Nanobody recognition of a DUF2795 domain-containing protein from Haloferacales

Target sequence: MTEEIKLSRLETELETPSYPADREDLSRTYAGTTVLYADGEEDLGELIDRVPQSTFEDPEDLFLAVQNALPIEAVGEPGQSDGDA

Starting nanobody, numbered sequentially along the chain: QVQLQESGGGLVQPGGSLRLSCAASGRYFSRYDLGWFRQAPGKGREFVASISSDGSRTDYTDSVKGRFTISRDNAKNTMYLQMNNLKPEDTATYYCARLILWSYRYLEEYYIHWGQGTQVTVSS

Predicted starting complex, target first:
Amino acid sequence: MTEEIKLSRLETELETPSYPADREDLSRTYAGTTVLYADGEEDLGELIDRVPQSTFEDPEDLFLAVQNALPIEAVGEPGQSDGDA
Amino acid sequence: QVQLQESGGGLVQPGGSLRLSCAASGRYFSRYDLGWFRQAPGKGREFVASISSDGSRTDYTDSVKGRFTISRDNAKNTMYLQMNNLKPEDTATYYCARLILWSYRYLEEYYIHWGQGTQVTVSS
């Protein structure tokens, strides 16, 4: 079964599991769920597998970690970040 | 889950000033990028300003540059929009929201946890 979730709705979808939760269990739960954003898509299970934390206290904790794991293209484009880096 | 609440709107004369506040509940405020949008009657929401989680990056729509200043106080879980030299075209409902990706700060679909809005009316 293929699921697709816009990035803007992702935090709500992350509320379904019980917390605290382990990275391994969450990665398995969300394998095959695709996160969509303007410049691409990623498998949510793989995103979760790449985060440094092994446990998550609540859906916001997981969402913030997943945001940090998104590809560089998703967080910055040439000419979009006006020189603050 | 964070909840955002705007305040500080009102009726002001052209050339006047207002400061809007966006207060947040919850414990992750210092990790959020944030922004302001506004919506005039009969129009869609438009980007006004955004600020990164540590305040090191800010951006503004062209029509407010030099007049509006976005800021944040992470100790108080509050973001601000200082609006100076207000014009009738600034009349709108102002909303704060959490920005989920800085690169998409101009696009409302990349904002979540929208507040209920505060009305700003600039009238002679």
């Amino acid at each position: 079964m293929t699921e697709e979730i816009k990035l803007s709705r992702l935090e709500t979808e992350l509320e379904t599991p019980s917390y605290p939760a382990d990275r391994e269990d969450l990665s398995r739960t969300y394998a095959g769920t695709t996160v969509l954003y303007a410049d691409g898509e990623e498998d949510l299970g793989e995103l979760i597998d790449r985060v440094p934390q092994s446990t998550f206290e609540d859906p916001e904790d997981l969402f913030l970690a997943v945001q940090n794991a998104l590809p560089i293209e998703a967080v910055g484009e040439p000419g979009q970040s006006d020189g603050d880096a | 889950q964070v909840q955002l609440q705007e305040s500080g709107g009102g009726l002001v004369q052209p050339g006047g000033s207002l400061r809007l506040s966006c207060a947040a509940s919850g414990r992750y405020f210092s990790r959020y990028d944030l922004g302001w949008f506004r919506q005039a009657p009969g129009k869609g929401r438009e980007f006004v300003a955004s600020i990164s989680s540590d305040g090191s990056r800010t951006d503004y729509t062209d029509s407010v540059k030099g007049r509006f200043t976005i800021s944040r106080d992470n100790a108080k879980n509050t973001m601000y929009l200082q609006m100076n030299n207000l014009k009738p075209e600034d009349t709108a409902t102002y909303y704060c929201a959490r920005l989920i990706l800085w690169s998409y700060r101009y696009l409302e679909e990349y904002y979540i946890h929208w507040g209920q809005g505060t009305q700003v009316t600039v009238s002679s």

The structures and binding effects below are computed rather than measured, and may be mistaken.

1. The first variant carries Tyr28Arg + Tyr104Val, in the binder's CDR1 and CDR3 loops respectively. Neither tyrosine has assignable contacts, because the starting design cannot be placed reliably on the target. The pair yields a binder predicted to grip about as firmly as before. Its placement is equally uncertain, and the starting design remains the running best.

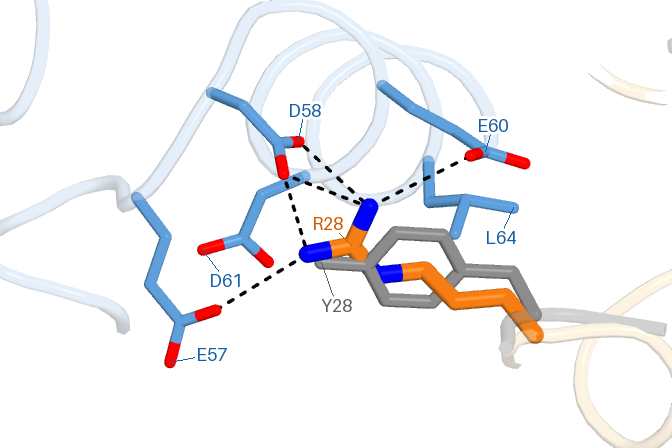
Tyr28Arg beside target Glu57, Asp58, Glu60, Asp61 and Leu64, with the old side chain gray, the new one orange and target residues blue. Only one of the repeated predictions is pictured each time, with dashes for its possible hydrogen bonds; the text follows the consensus of the predictions, so the two can differ.

2. Tyr104Ser replaces the same CDR3 tyrosine on its own. With this swap in place, the binder is predicted to bind better, and it becomes the running best. It now adopts a defined position in which Ser104 only grazes target Ala38. So faint a contact hardly explains the gain; a small residue may simply let the loop settle.

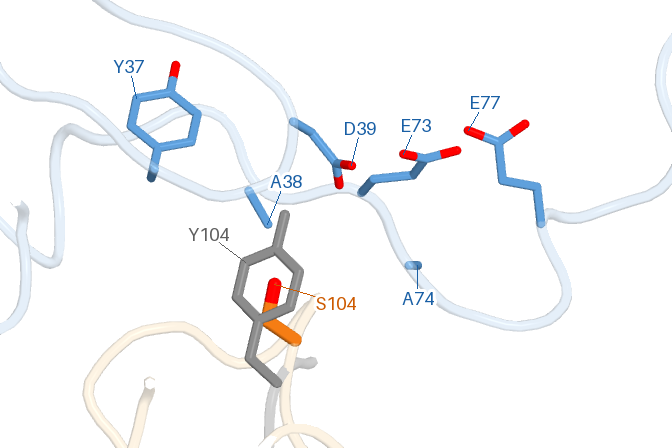
Tyr104Ser with target Tyr37, Ala38, Asp39, Glu73, Ala74 and Glu77.

3. Tyr28Met + Leu99Met alters two loops. In CDR1, Tyr28 hydrogen-bonds to target Asp58 and lies against Asp58, Glu60 and Leu64, while Leu99 in CDR3 brushes target Gln67. When the pair is introduced into the running best, predicted binding is greatly weakened. No reliable placement remains. Methionine cannot reproduce the tyrosine's hydrogen bond, a plausible cost, although either swap could be responsible.

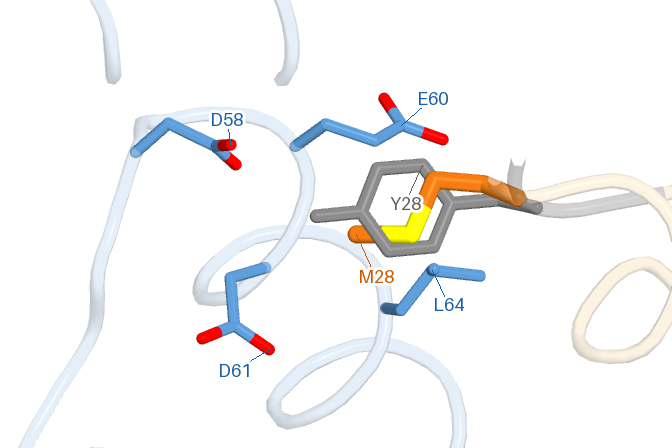
Tyr28Met with target Asp58, Glu60, Asp61 and Leu64.

4. Trp102Arg + Tyr110Val replaces two CDR3 aromatics. Trp102 has no lasting target contact here, whereas Tyr110 rests on target Tyr37 and Ala38 and hydrogen-bonds to the Ala38 backbone. The variant loses much of its predicted affinity and has no dependable position. Valine lacks both the reach and the hydroxyl of tyrosine, which makes position 110 the likelier cause without clearing the other swap.

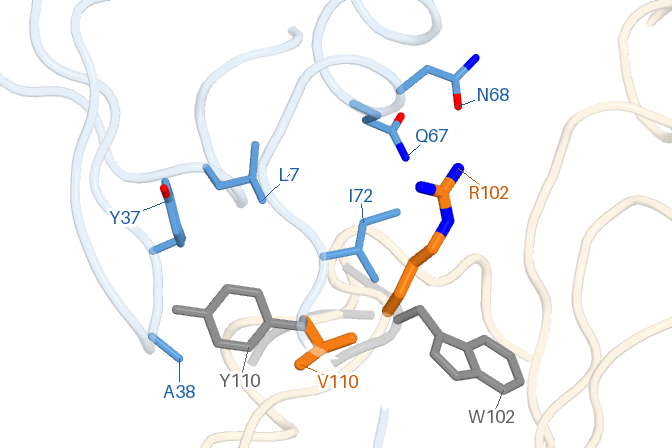
Trp102Arg + Tyr110Val laid onto the earlier design's pose, with target Leu7, Tyr37, Ala38, Gln67, Asn68 and Ile72.

5. Tyr28Asp changes only the CDR1 tyrosine that meets target Asp58, Glu60 and Leu64. It yields a binder expected to grip far less firmly than the running best. The new contacts cannot be assigned, but aspartate would bring a negative charge to an acidic patch and cover little of the leucine. Repulsion and lost packing probably both contribute.

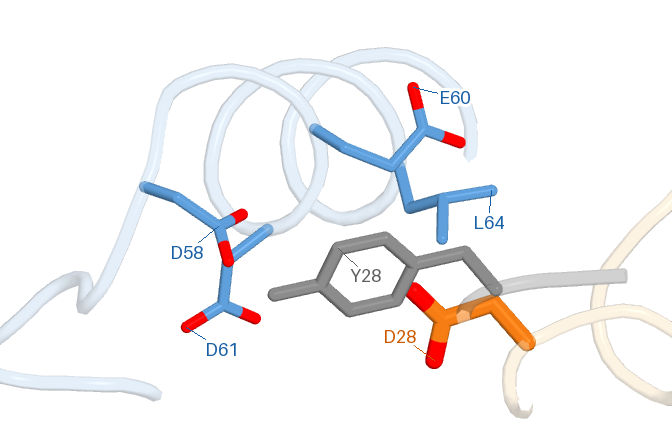
Tyr28Asp with target Asp58, Glu60, Asp61 and Leu64.

6. Ser104Asn enlarges the CDR3 serine that grazes target Ala38. With asparagine in place, the binder is predicted to bind worse, and serine stays. The placement becomes uncertain, as it is in the designs with tyrosine or valine here, which suggests that this part of the loop has room for only a small side chain.

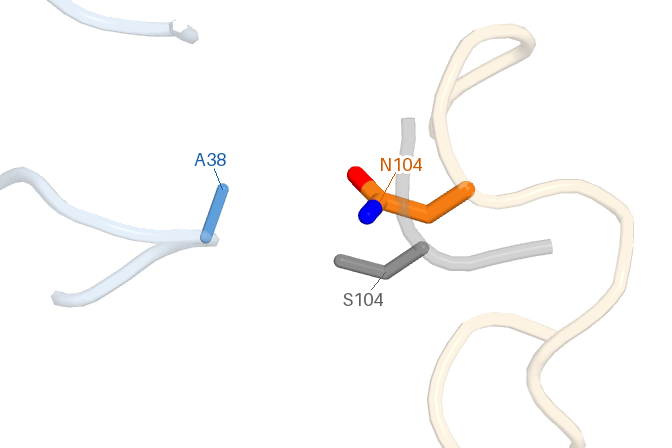
Ser104Asn beside target Ala38.

7. Ile112Arg replaces a CDR3 isoleucine that sits against target Phe63. When it is introduced into the running best, computed binding is sharply weakened. The binder no longer has a well-defined position. A compact hydrocarbon side chain presumably suits this spot on the phenyl ring better than a long, charged one that is costly to remove from water.

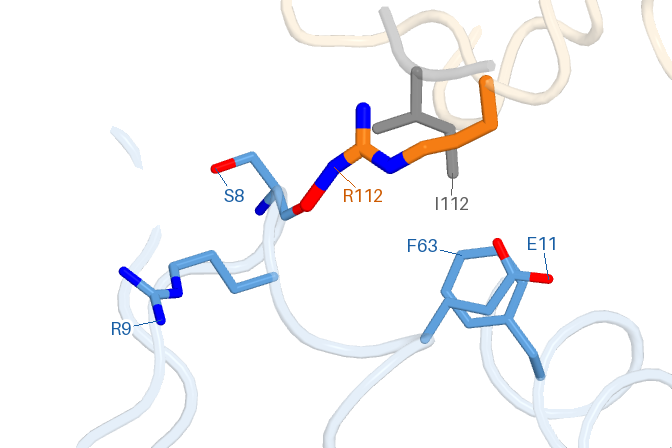
Ile112Arg with target Ser8, Arg9, Glu11 and Phe63.

8. Asp33Tyr replaces a CDR1 aspartate that has no persistent partner on the target. The variant gains predicted affinity and becomes the running best. Tyr33 makes only light contact with target Gln67, so the benefit may come as much from removing a negative charge near an acidic protein as from adding the ring.

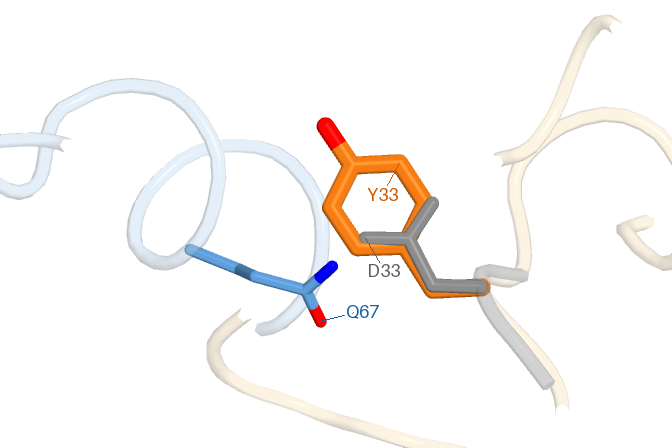
Asp33Tyr beside target Gln67.

9. Tyr33Glu + Glu109Ile changes two lightly engaged residues: Tyr33 skims target Gln67, and Glu109 in CDR3 skims target Lys6 and Ser8. The pair yields a binder predicted to grip far less firmly, with no trustworthy placement. Restoring an acid at position 33 may undo the preceding gain, but its effect cannot be separated from the loss of Glu109.

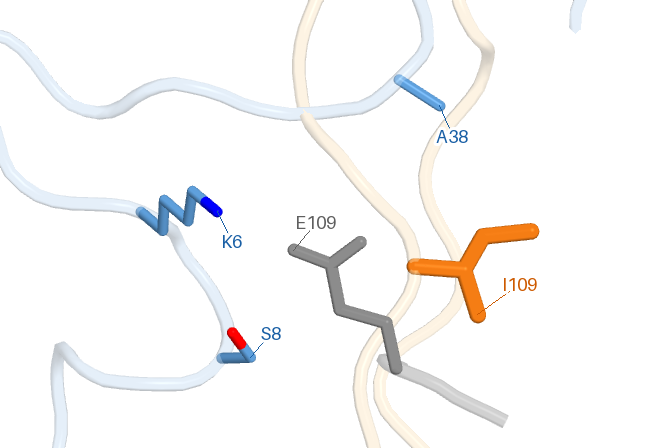
Glu109Ile laid onto the earlier design's pose, with target Lys6, Ser8 and Ala38.

10. Glu109Gln + Tyr110Leu changes CDR3 neighbors. Glu109 lightly touches target Lys6 and Ser8, while Tyr110 covers target Leu7, Tyr37 and Ala38 and hydrogen-bonds to the Ala38 backbone. With both swaps in place, the binder is predicted to bind much worse. Gln109 grazes target Leu7, Leu110 finds no steady partner, and the binder shifts. Its Tyr33 gains contacts with target Gln67 and Asn68, and its Leu101 moves from target Tyr37 to Val75. Meanwhile binder Arg98 loses a hydrogen bond to target Gln67, and binder Ile100 leaves target Ser8. The rearrangement suggests that Tyr110 helps hold CDR3 in place.

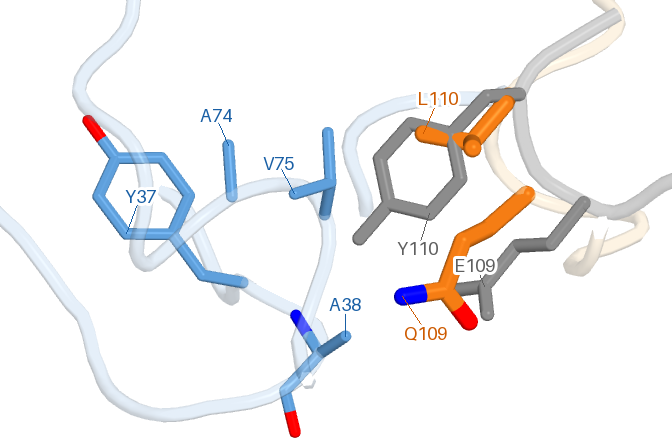
Glu109Gln + Tyr110Leu, with the old binder laid onto the new pose beside target Tyr37, Ala38, Ala74 and Val75.

11. Tyr110Phe removes just the hydroxyl from the tyrosine lying on target Leu7, Tyr37 and Ala38. When it is introduced into the running best, modelled binding is greatly weakened. Phenylalanine keeps the packing but loses the hydrogen bond to the Ala38 backbone, and binder Ser103 also loses its bond to target Asp39. The hydroxyl therefore appears important, probably because a directional bond positions the loop in a way that packing alone cannot.

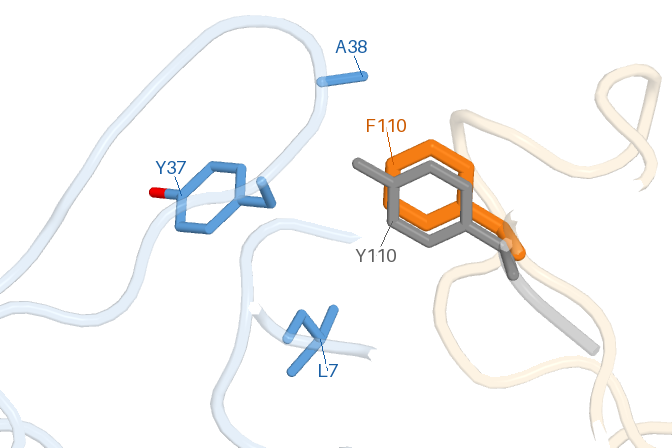
Tyr110Phe with target Leu7, Tyr37 and Ala38.

12. Tyr28His replaces the CDR1 ring that now rests on target Asp58, Glu60, Asp61 and Leu64 and hydrogen-bonds to Asp58. The variant loses predicted affinity. Histidine still lies against Glu60 and Leu64 but gives up both aspartates, as though the shorter side chain cannot span the patch.

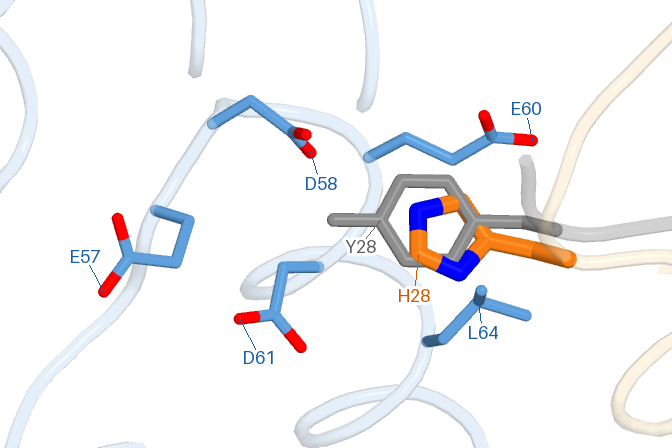
Tyr28His with target Glu57, Asp58, Glu60, Asp61 and Leu64.

13. Arg31Gln + Glu109Trp replaces a CDR1 arginine lying along target Leu64 and the CDR3 glutamate that brushes target Lys6 and Ser8. The pair yields a binder expected to grip much less firmly, and its position is unresolved. Losing a positive charge near an acidic surface could be responsible, as could crowding by the bulky tryptophan.

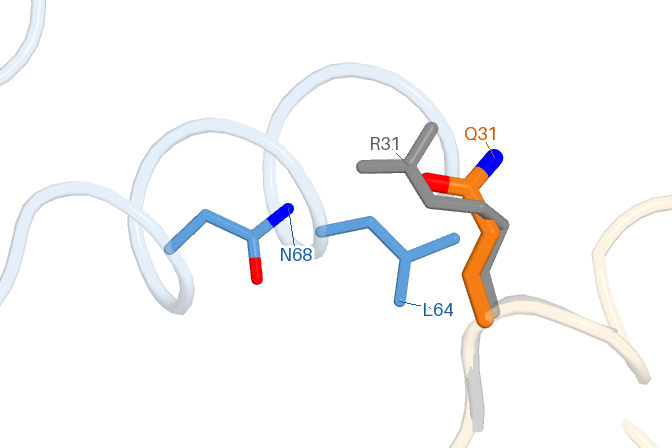
Arg31Gln laid onto the earlier design's pose, with target Leu64 and Asn68.

14. Arg98Lys alters a CDR3 residue that forms a salt bridge with target Glu60, leans on Phe63 and Leu64, and hydrogen-bonds to Gln67. With lysine in place, the binder is predicted to bind about the same, and the running best keeps arginine. Only the salt bridge survives, which suggests that positive charge is the main contribution of this position.

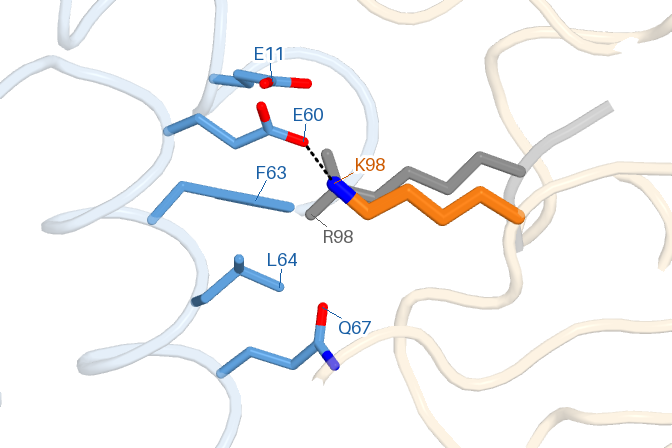
Arg98Lys with target Glu11, Glu60, Phe63, Leu64 and Gln67.

15. Tyr28Arg + Leu101Tyr changes both CDR1 and CDR3. Tyr28 hydrogen-bonds to target Asp58 and covers the neighboring acids and Leu64, while Leu101 nestles among target Leu7, Tyr37 and Leu70. When the pair is introduced, predicted binding is improved, giving a new running best. Arg28 forms salt bridges with target Glu57, Asp58 and Glu60 while lying against Glu60, Asp61 and Leu64. Tyr101 keeps the leucine's partners, reaches target Asp39 and Pro71, and hydrogen-bonds to Asp39. Elsewhere, the binder's Arg31 backbone bonds to target Gln67, and its Tyr33 engages Gln67 and Asn68. Binder Arg98 and Ser103 lose their bonds to target Gln67 and Asp39 respectively, and binder Tyr110 leaves target Tyr37. Both swaps add complementary polar groups while largely preserving packing, so either or both may help.

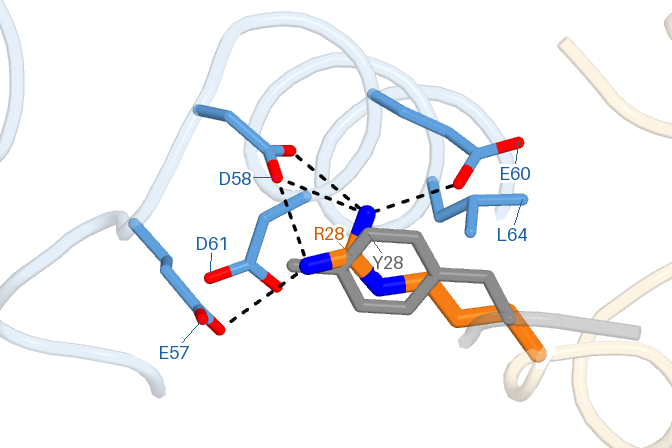
Tyr28Arg with target Glu57, Asp58, Glu60, Asp61 and Leu64.

16. Arg57Leu + Arg105Pro removes two positive charges. Arg57 in CDR2 rests on target Ile72 and forms a salt bridge with Glu73, while Arg105 in CDR3 only skims those residues. The variant gains predicted affinity and becomes the running best. Leu57 just reaches Ile72, Pro105 has no regular partner, and binder Tyr106 now lies against target Pro78. The swapped residues' own contacts do not explain the gain, though proline may favor a useful loop shape.

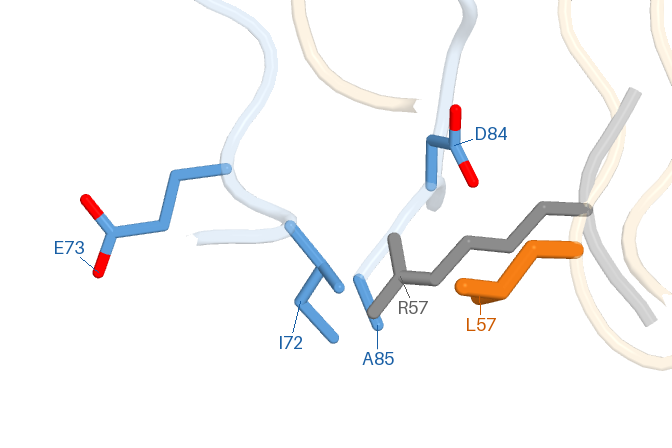
Arg57Leu with target Ile72, Glu73, Asp84 and Ala85.

17. Tyr101Leu + Glu109Gln alters CDR3. Tyr101 contacts target Leu7, Tyr37, Asp39 and Leu70 and hydrogen-bonds to Asp39, while Glu109 grazes target Ser8. The pair yields a binder predicted to grip far less firmly than the running best. Leu101 keeps the hydrophobic contacts but loses Asp39. Although binder Arg98 gains contact with target Phe63, the binder's Arg31 backbone releases target Gln67, and its Ser103 loses bonds to the backbone of target Pro71 and Glu73. This points toward Tyr101 as an organizer of the loop, but Glu109Gln may share the blame.

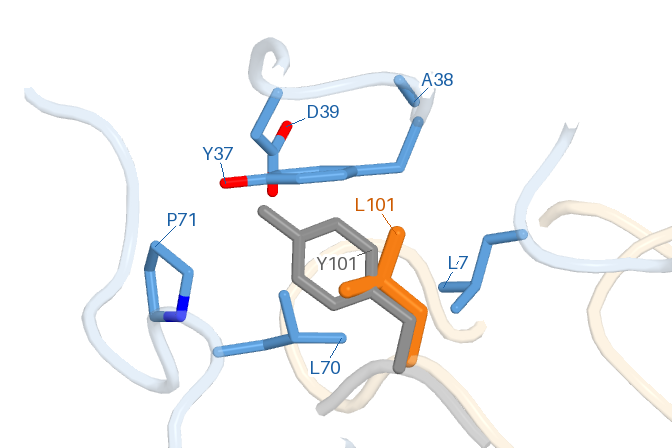
Tyr101Leu with target Leu7, Tyr37, Ala38, Asp39, Leu70 and Pro71.

18. Tyr101Arg changes only the CDR3 tyrosine that links target Asp39 with Leu7, Tyr37 and Leu70. With arginine in place, the binder is predicted to bind much worse. Arg101 keeps the hydrophobic partners, forms salt bridges with target Asp39 and Glu73, and bonds to the Pro71 backbone. The binder shifts, however. Its Arg98 gains target Phe63, but its Arg31 and Ser103 lose bonds to the backbones of target Asp61 and Pro71 respectively, and its Tyr106 leaves target Pro78. The new ion pairs apparently do not repay the disturbance elsewhere.

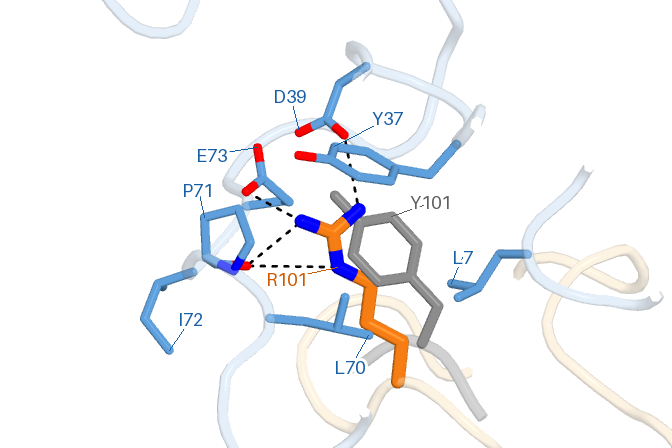
Tyr101Arg with target Leu7, Tyr37, Asp39, Leu70, Pro71, Ile72 and Glu73.

The best design overall is variant 16, which carries Tyr28Arg + Asp33Tyr + Arg57Leu + Leu101Tyr + Tyr104Ser + Arg105Pro. It has a well-defined modelled interface and is predicted to bind far better than the starting nanobody.

Final sequence: QVQLQESGGGLVQPGGSLRLSCAASGRRFSRYYLGWFRQAPGKGREFVASISSDGSLTDYTDSVKGRFTISRDNAKNTMYLQMNNLKPEDTATYYCARLIYWSSPYLEEYYIHWGQGTQVTVSS

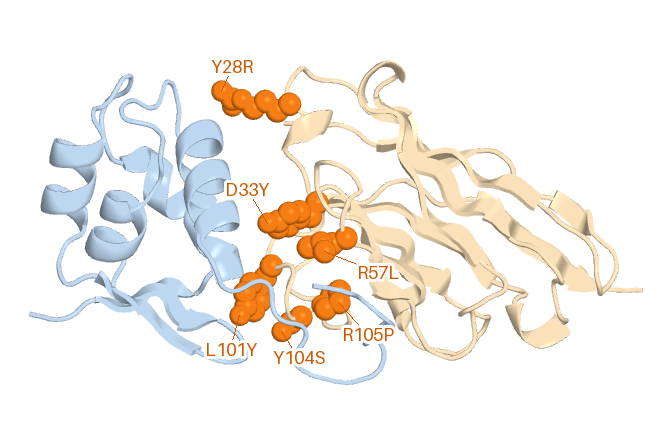
The whole final complex, with the target pale blue, the binder pale orange and side chains that differ from the start as orange spheres.

The predictions favor a binder that meets the target's acidic patch with positive charge. Binder Arg27, Arg28 and Arg31 together pair with target Glu57, Asp58, Glu60 and Asp61, and binder Arg98 pairs with target Glu11 and Glu60. Lysine does about as well at 98 where tested. Alongside these charges, binder Tyr32 engages target Glu60 and Leu64, and binder Tyr33 engages target Gln67 and Asn68.

In CDR3, the predictions favor tyrosines that both pack and hydrogen-bond. Tyr101 lies among target Leu7, Tyr37 and Leu70 and bonds to Asp39, while Tyr110 bonds to the target's Ala38 backbone. Binder Ile100 covers target Leu7 and Phe63, and binder Trp102, Ser103 and Tyr106 hold the target loop from Pro71 to Pro78. A small serine is preferred at binder position 104, and Leu57 and Pro105 are supported only as a pair.

On the binder, the predictions disfavor acids at 28 and 33, histidine at 28, loss of the hydroxyl at 110, and arginine at 101 or 112. Even against so acidic a target, positive charge appears useful only where it fits without disturbing the neighboring contacts.